Researcher: The target is MLP-like protein 328 (MLP328) from Arabidopsis thaliana: MATSGTYVTEVPLKGSAEKHYKRWRSENHLFPDAIGHHIQGVTIHDGEWDSHGAIKIWNYTCDGKPEVFKERREIDDENMAVTFRGLEGHVMEQLKVYDVIFQFIQKSPDDIICKITMIWEKQNDDMPEPSNYMKFVKSLAADMDDHVLKA

The starting antibody Fv is: VH: EVQLVQSGAEVKKPGSSVKVSCKASGYEFRKYAIGWVRQAPGQGLEWMGWIIPIFGTASYAQKFQGRVTITADESTTTAYMELSGLTSDDTAVYYCARYGPMRDGMDVWGQGTTVTVSS VL: EIVLTQSPDFQSVTPKEKVTITCRASQSIYKHLHWYQQKPDQPPKLLIKYASQSFSGVPSRFSGSGSGTDFTLTINGLEAEDAGTYYCHQTSRLPYTFGPGTKVDIK

Co-folded model of the target and the binder:
């Protein structure tokens, strides 16, 4: 069992990479309406909705269990990528490093992929690998697809 | 049953401090934020700050920054609010309330603790 | 800090009539606004969460609407038991804030 690692996956999505990127980069306040069974709330702790370096607090449900998470985001407009760097929360009791990168790549006029990269390190050797969190973030990207298309 | 039970009423002299406790039961204490709200006689609600116990750190309204300390003890499932440098303007009912798991309303409130500051 | 204002400060209303209370935020809070009712000598209780979602056990005569900076709480057919003070509360940005309250009396 590895004590640190990197998970990479791709989620096929429809429409515009720019519109999907904008949702994740700048419009997190829409998440409870769009995917409320996953994300119940998002609060600005510091910065603005669209700021590089903003700190936000998320209330979400993973595997049927309510959790809370605080992150600092990094914005990379050149690559249409946003990184959520874990600061505090339930996930940080399992992991001392938890960085999730969402990158949106236009493949054709109507087809995109969301490339999700999760960089992680366990708090200790007894902790499980974060495969459940990778499954969770994949479902966020997939389920957000419909809402971005209809907006 | 989700409950928040607060410590009893207090009478304090100006310049002193008060520490109000809020005992939580019926839910997973560390997962949900607890906010503190006060209400002076005949006045509105005033948000003082909050803590998410798993974070171990609190955030405060600007008005109370430097005078208020909010803490949480996971072993006793109890939150505390301590306000220092009391004046007669601090006479109020002090409430603790839990933020719910859905869309962040304060869904459970304590009964309130009356703090009277008199000379 | 986000400042919330409410209008009117006070409203005396005949039973069965409609009550409308507004809340305005100093900057956009999207839908992160909640409404509370407080009766004399009681803690507040949650009525509406996330601008328009009725909390469990709240009578259907209470409804909320709005997004961005302008929000409305409506009581469609005021009952005697609805007398009290109504507060809006934002959870978009820390530190959180309350509106100053709107007192509703039965005429």
């Amino acid at each position: 069992m590895a004590t640190s690692g990197t998970y990479v996956t791709e989620v096929p999505l429809k429409g515009s990479a720019e519109k999907h990127y904008k949702r994740w980069r700048s419009e997190n306040h829409l998440f409870p309406d769009a995917i409320g069974h996953h994300i119940q709330g998002v609060t600005i702790h510091d910065g603005e909705w669209d700021s590089h370096g903003a700190i936000k607090i998320w209330n979400y449900t993973c595997d049927g269990k309510p959790e809370v998470f605080k992150e600092r985001r990094e914005i990379d407009d050149e690559n249409m990528a946003v990184t959520f760097r874990g600061l505090e929360g339930h996930v940080m009791e399992q992991l001392k490093v938890y960085d999730v990168i969402f990158q949106f790549i236009q493949k054709s006029p109507d087809d995109i992929i969301c490339k999700i990269t999760m960089i992680w390190e366990k708090q200790n050797d007894d902790m499980p690998e974060p495969s459940n969190y990778m499954k969770f973030v994949k479902s966020l990207a997939a389920d957000m697809d419909d809402h971005v298309l209809k907006a | 049953e989700v409950q928040l039970v607060q410590s009893g009423a207090e009478v304090k002299k100006p310049g002193s401090s008060v520490k109000v406790s809020c005992k939580a039961s019926g839910y997973e204490f560390r997962k949900y934020a607890i906010g503190w709200v006060r209400q002076a006689p005949g006045q509105g609600l005033e948000w003082m700050g909050w803590i998410i116990p798993i974070f171990g750190t609190a955030s405060y309204a600007q008005k109370f920054q430097g005078r208020v300390t909010i803490t949480a003890d996971e072993s006793t499932t109890t939150a505390y609010m301590e306000l220092s440098g009391l004046t007669s303007d601090d006479t109020a009912v002090y409430y603790c309330a839990r933020y719910g798991p859905m869309r962040d309303g304060m869904d459970v409130w304590g009964q309130g603790t009356t703090v009277t500051v008199s000379s | 800090e986000i400042v919330l204002t409410q209008s009117p400060d006070f409203q005396s209303v005949t039973p069965k009539e409609k009550v409308t209370i507004t809340c305005r935020a100093s900057q956009s809070i999207y839908k992160h606004l909640h409404w509370y009712q407080q009766k004399p000598d009681q803690p507040p209780k949650l009525l509406i969460k996330y601008a328009s979602q009725s909390f469990s056990g709240v009578p259907s005569r209470f409804s909320g609407s709005g997004s961005g900076t302008d929000f409305t709480l409506t009581i469609n057919g005021l009952e005697a038991e609805d007398a009290g003070t109504y507060y809006c509360h934002q959870t978009s940005r820390l530190p959180y804030t309350f509106g100053p309250g709107t007192k509703v009396d039965i005429k």

Modeller: Every structure and binding outcome discussed here is predicted by computation rather than measured.

Researcher: With each chain numbered sequentially, what does light-chain R93L in CDR-L3 do?

Modeller: It ranks far worse than the start. Light-chain Arg93 lies against target Ile44, hydrogen bonds to the backbone of Gly47 and forms a salt bridge with Glu48. With leucine, the antibody cannot be placed reliably on the target. Leucine's side chain can make neither polar interaction, though this step cannot show which loss matters. The start remains the current lead.

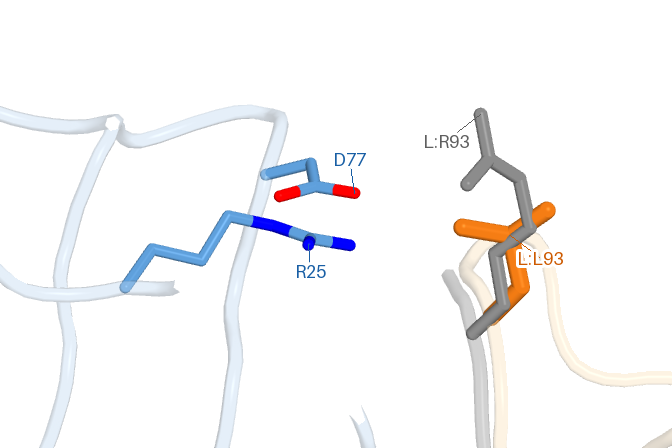
Light-chain R93L, with the old binder overlaid on the new pose, the old side chain in gray, the new one in orange and target Arg25 and Asp77 in blue. The close-ups each come from a single predicted structure, whose polar contacts are dashed; the text follows the consensus of the predictions, so the two can differ.

Researcher: What about heavy-chain S59D in CDR-H2?

Modeller: That ranks far better and becomes the current lead. Serine only grazes target His45, whereas aspartate hydrogen bonds to it. A carboxylate is a good acceptor for a histidine ring NH, which plausibly explains the gain. The backbone of light-chain Ser92 also picks up a hydrogen bond to Thr43, on the same target strand.

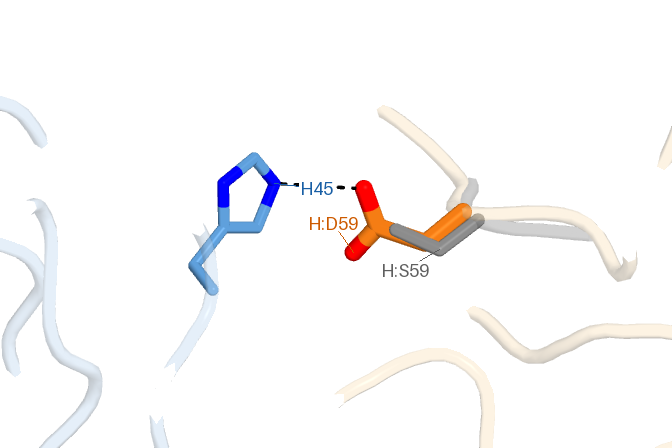
Heavy-chain S59D beside target His45.

Researcher: How does light-chain S92H in CDR-L3 fare?

Modeller: It ranks about the same, so serine stays. Both residues use their backbone to hydrogen bond with target Thr43 and Ile44. Histidine also rests against Trp49, in a target loop, and hydrogen bonds to it. Elsewhere, heavy-chain Lys31 and Arg103 gain hydrogen bonds to the target's Pro66 backbone and Asn59, respectively. These additions bring no evident benefit.

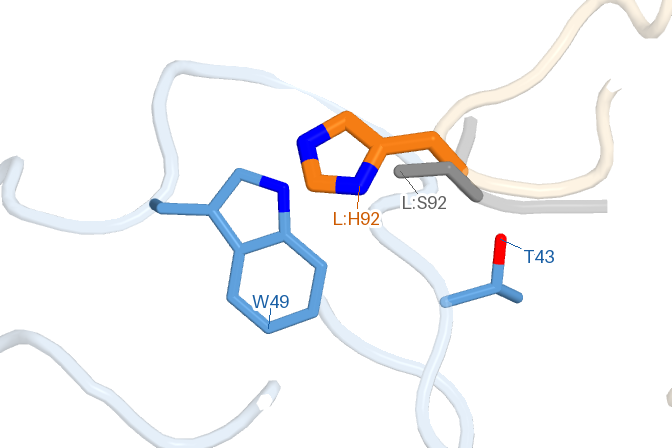
Light-chain S92H with target Thr43 and Trp49.

Researcher: And heavy-chain K31T in CDR-H1?

Modeller: The design ranks better, and the edit is carried forward. In the current lead, lysine simply leans on target His90. Threonine keeps that contact, adds a hydrogen bond to His90 and sits against target Pro66. Its compact side chain, offering both a hydroxyl and a methyl, probably fits this spot more closely than a long, flexible lysine.

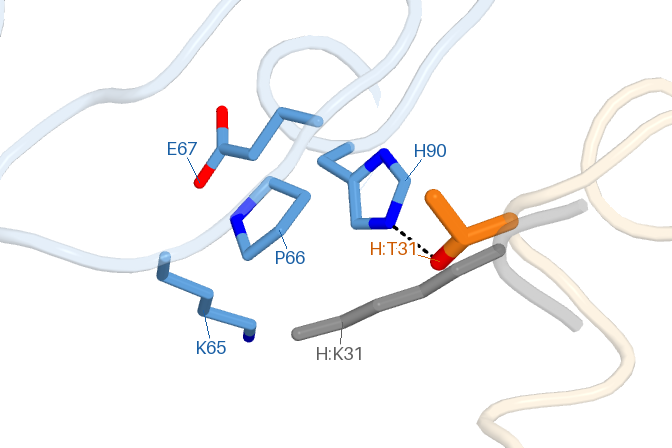
Heavy-chain K31T among target Lys65, Pro66, Glu67 and His90.

Researcher: What happens with heavy-chain M102Q in CDR-H3?

Modeller: The ranking is essentially unchanged, and the edit is dropped. Methionine lies against target Gln40 and Asn59, while the similarly sized but polar glutamine keeps only Gln40. Neighbouring heavy-chain Arg103 trades its contact with target Pro32 for Val42 and Thr43, so gains and losses may cancel.

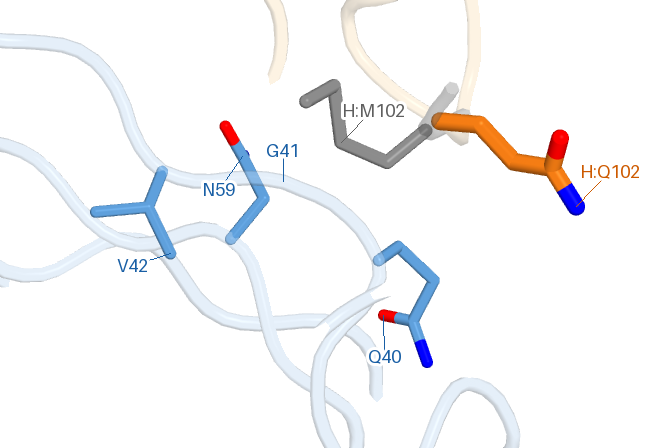
Heavy-chain M102Q with target Gln40, Gly41, Val42 and Asn59.

Researcher: And heavy-chain M102T?

Modeller: It also ranks level with the current lead, which stands. Threonine likewise touches target Gln40 and gives up Asn59. Heavy-chain Arg103 gains a backbone-to-backbone hydrogen bond with Gln40, while light-chain Tyr30 loses some contact with target Asp33. Methionine's long hydrophobic side chain appears dispensable.

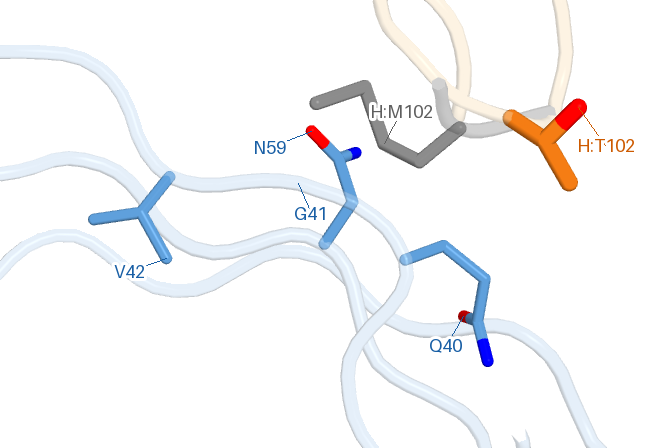
Heavy-chain M102T near target Gln40, Gly41, Val42 and Asn59.

Researcher: What does heavy-chain M102D give?

Modeller: A design that ranks slightly better and takes over as the current lead. Aspartate loses target Asn59 and hardly reaches Gln40, so its own contacts do not explain the gain. Heavy-chain Arg103 makes the backbone bond with Gln40, but threonine allows that too. Light-chain His32 gains a hydrogen bond to the target's Val42 backbone. Any benefit may be indirect, perhaps through the shape of the loop.

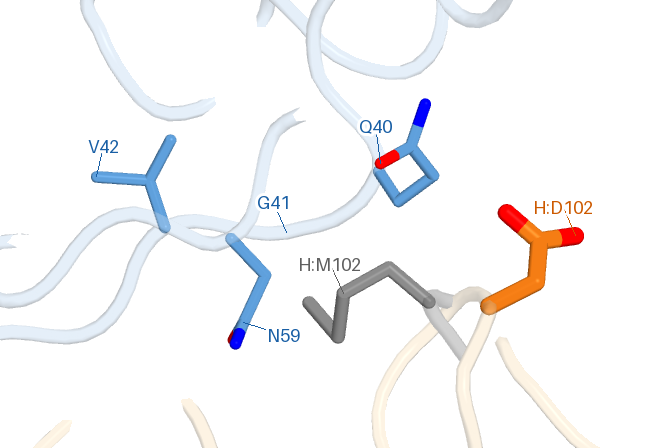
Heavy-chain M102D alongside target Gln40, Gly41, Val42 and Asn59.

Researcher: How does light-chain S92Q compare?

Modeller: This step ranks worse, so serine is retained. Glutamine preserves the backbone bonds to target Thr43 and Ile44 and, like histidine, touches and hydrogen bonds to Trp49. Elsewhere, light-chain His32 loses its bond to target Val42, and heavy-chain Thr31 loses contact with target Glu67. The local contacts do not explain the drop, but reaching Trp49 from here helps neither variant.

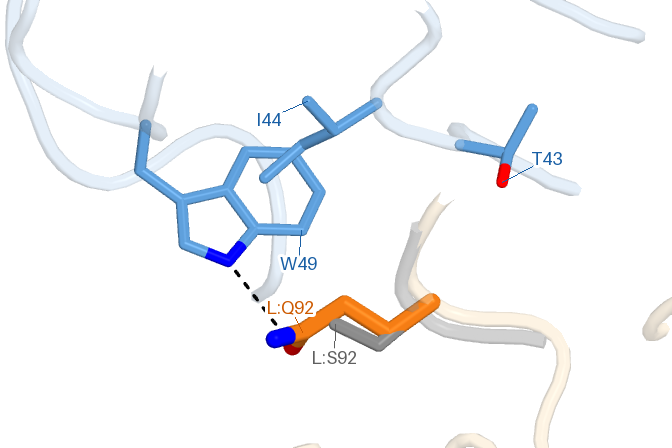
Light-chain S92Q with target Thr43, Ile44 and Trp49.

Researcher: What about heavy-chain D104W in CDR-H3 together with light-chain H32Y in CDR-L1?

Modeller: The pair ranks about the same, and neither edit is kept. Heavy-chain Asp104 only skims the target, whereas tryptophan spreads across its strands at Gly41 to Thr43 and Ile57 to Asn59. Light-chain Tyr32 stays against target His29 and Trp49 but hydrogen bonds to the backbone of His29 instead of Val42. Meanwhile, light-chain Tyr30 loses its hold on target Leu30 and Asp33. That may offset the added surface, though the edits cannot be judged separately.

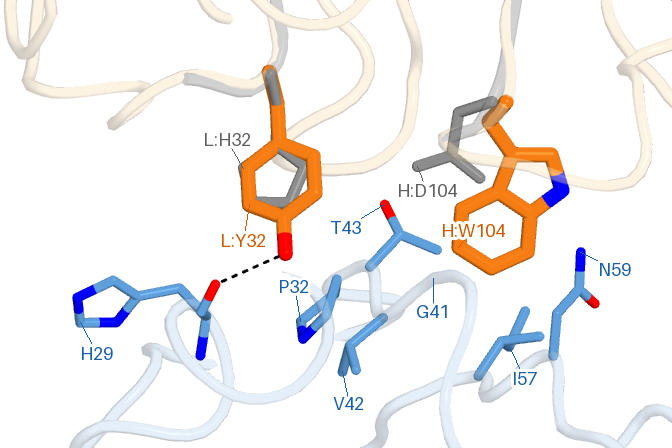
Heavy-chain D104W and light-chain H32Y with target His29, Pro32, Gly41, Val42, Thr43, Ile57 and Asn59.

Researcher: Where does light-chain R93W land?

Modeller: It ranks roughly even with the current lead, so arginine stays. Tryptophan gives up the salt bridge to target Glu48, keeps the Ile44 contact and the Gly47 backbone bond, and adds contact with Trp49. Light-chain Tyr30 again loses target Leu30 and Asp33. Set beside leucine, this suggests that reach and a hydrogen bond donor matter more here than positive charge.

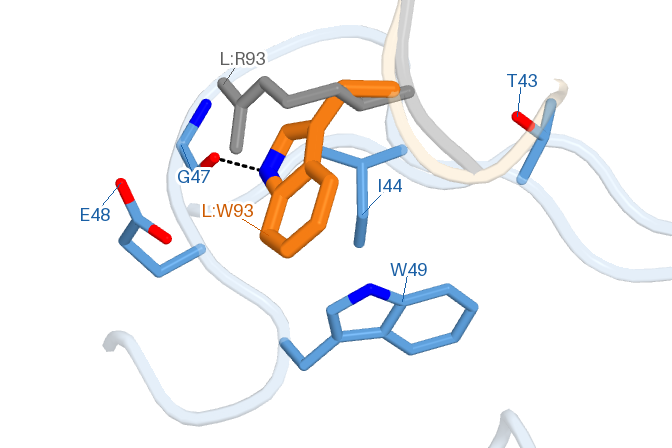
Light-chain R93W among target Thr43, Ile44, Gly47, Glu48 and Trp49.

Researcher: What comes of combining light-chain H32F and L94V?

Modeller: Together they rank slightly better, and both enter the current lead. Phenylalanine keeps a ring against target His29 and Trp49 but cannot make histidine's bond to Val42. Valine, in CDR-L3, retains the backbone pairing with target Ile44 and gives up leucine's contact with His45. Heavy-chain Asp59 now settles against His45, heavy-chain Trp50 meets target Ile57, and light-chain Tyr50 hydrogen bonds to target Asp33. These adjustments may account for the small gain, but neither edit can be credited alone.

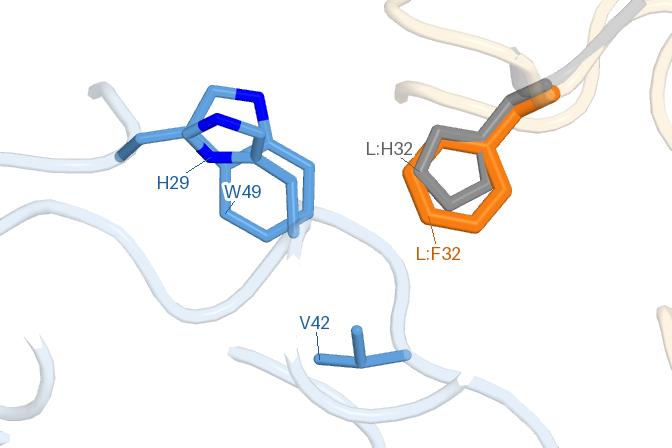
Light-chain H32F with target His29, Val42 and Trp49.

Researcher: And light-chain T91Q in CDR-L3?

Modeller: The ranking hardly moves, and threonine stays. Either residue hydrogen bonds to target Thr43 through its backbone, which probably explains the tolerance. Elsewhere, light-chain Tyr30 and Ser92 gain contacts with target Trp49, while heavy-chain Trp50 parts from target Ile57.

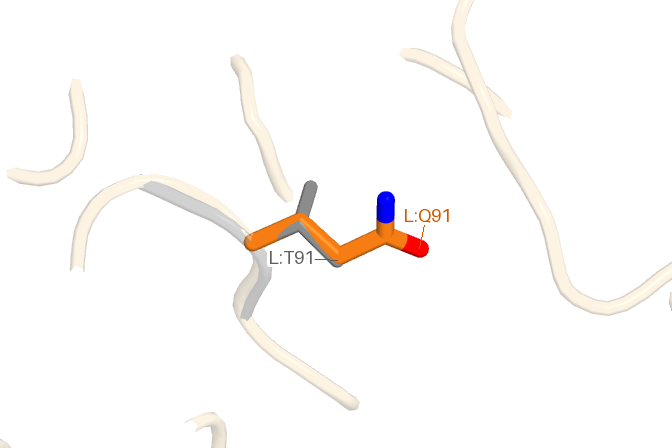
Light-chain T91Q, with no target residue near enough to be drawn.

Researcher: What is the effect of light-chain Y30K in CDR-L1?

Modeller: It ranks far worse and is set aside. Tyrosine lies along the target's helical residues His29, Leu30 and Asp33 and hydrogen bonds to Asp33. Lysine merely brushes His29 and Trp49, forming no salt bridge with Asp33 despite its charge. Heavy-chain contacts shift too, with Ile52 leaving target Val68, so the ring may help seat the whole antibody.

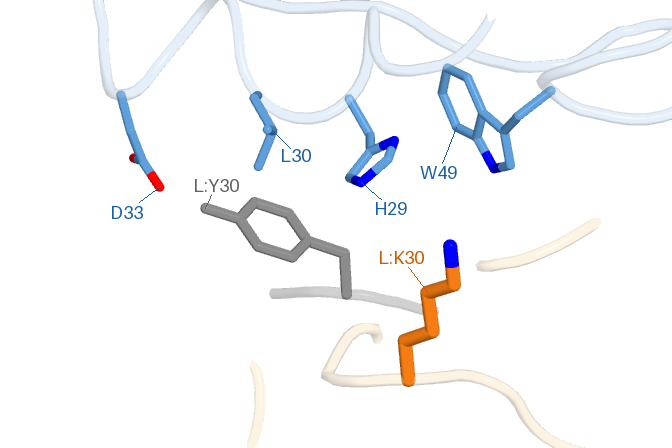
Light-chain Y30K with target His29, Leu30, Asp33 and Trp49.

Researcher: And light-chain Y30V?

Modeller: Valine ranks worse than the current lead, so tyrosine remains. It holds on to target His29 but loses Leu30 and Asp33. Keeping some close nonpolar contact may be why it costs less than lysine, yet it lacks tyrosine's reach and hydroxyl.

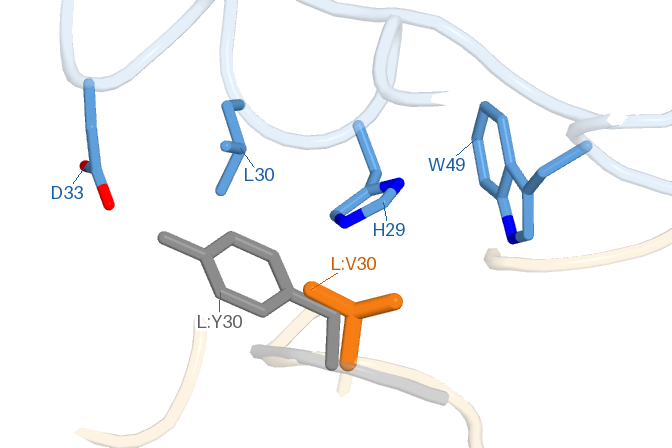
Light-chain Y30V near target His29, Leu30, Asp33 and Trp49.

Researcher: Which design ranks best overall?

Modeller: The one carrying heavy-chain K31T, S59D and M102D with light-chain H32F and L94V. It ranks far better than the start, and its interface is predicted with confidence. Its sequence is: VH: EVQLVQSGAEVKKPGSSVKVSCKASGYEFRTYAIGWVRQAPGQGLEWMGWIIPIFGTADYAQKFQGRVTITADESTTTAYMELSGLTSDDTAVYYCARYGPDRDGMDVWGQGTTVTVSS VL: EIVLTQSPDFQSVTPKEKVTITCRASQSIYKFLHWYQQKPDQPPKLLIKYASQSFSGVPSRFSGSGSGTDFTLTINGLEAEDAGTYYCHQTSRVPYTFGPGTKVDIK

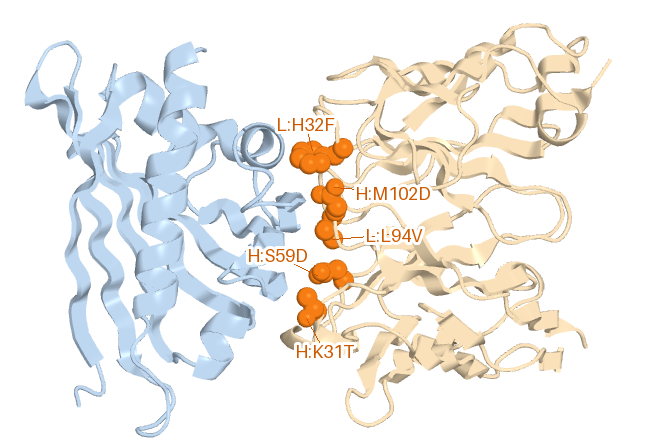
The whole final complex, with the target in pale blue, the antibody in pale orange and side chains that differ from the start as orange spheres.

Researcher: What does this target want from a binder?

Modeller: On the heavy chain, the predictions favor short hydrogen bonding partners for the target's histidines: Asp59 for His45 above all, and Thr31 for His90. Aspartate is mildly preferred at heavy-chain position 102. Heavy-chain Ile52 and Phe55 cover target Ile57 and Val68, while heavy-chain Arg30 and Arg103 pair with target Glu93 and Asp33, though no edit tests those positions.

On the light chain, they favor Tyr30 against the target helix, a ring at position 32 beside target His29 and Trp49, and a large hydrogen bond donor, arginine or tryptophan, at position 93 for the target's Gly47 backbone. Light-chain positions 91, 92 and 94 hold target Thr43 and Ile44 through their backbones, and small side chains suffice there.

The predictions argue against leucine at light-chain position 93, lysine or valine at 30, and glutamine at 92. They also give little reason to add bulk just for more contact, since larger side chains that touch more of this target repeatedly rank no better.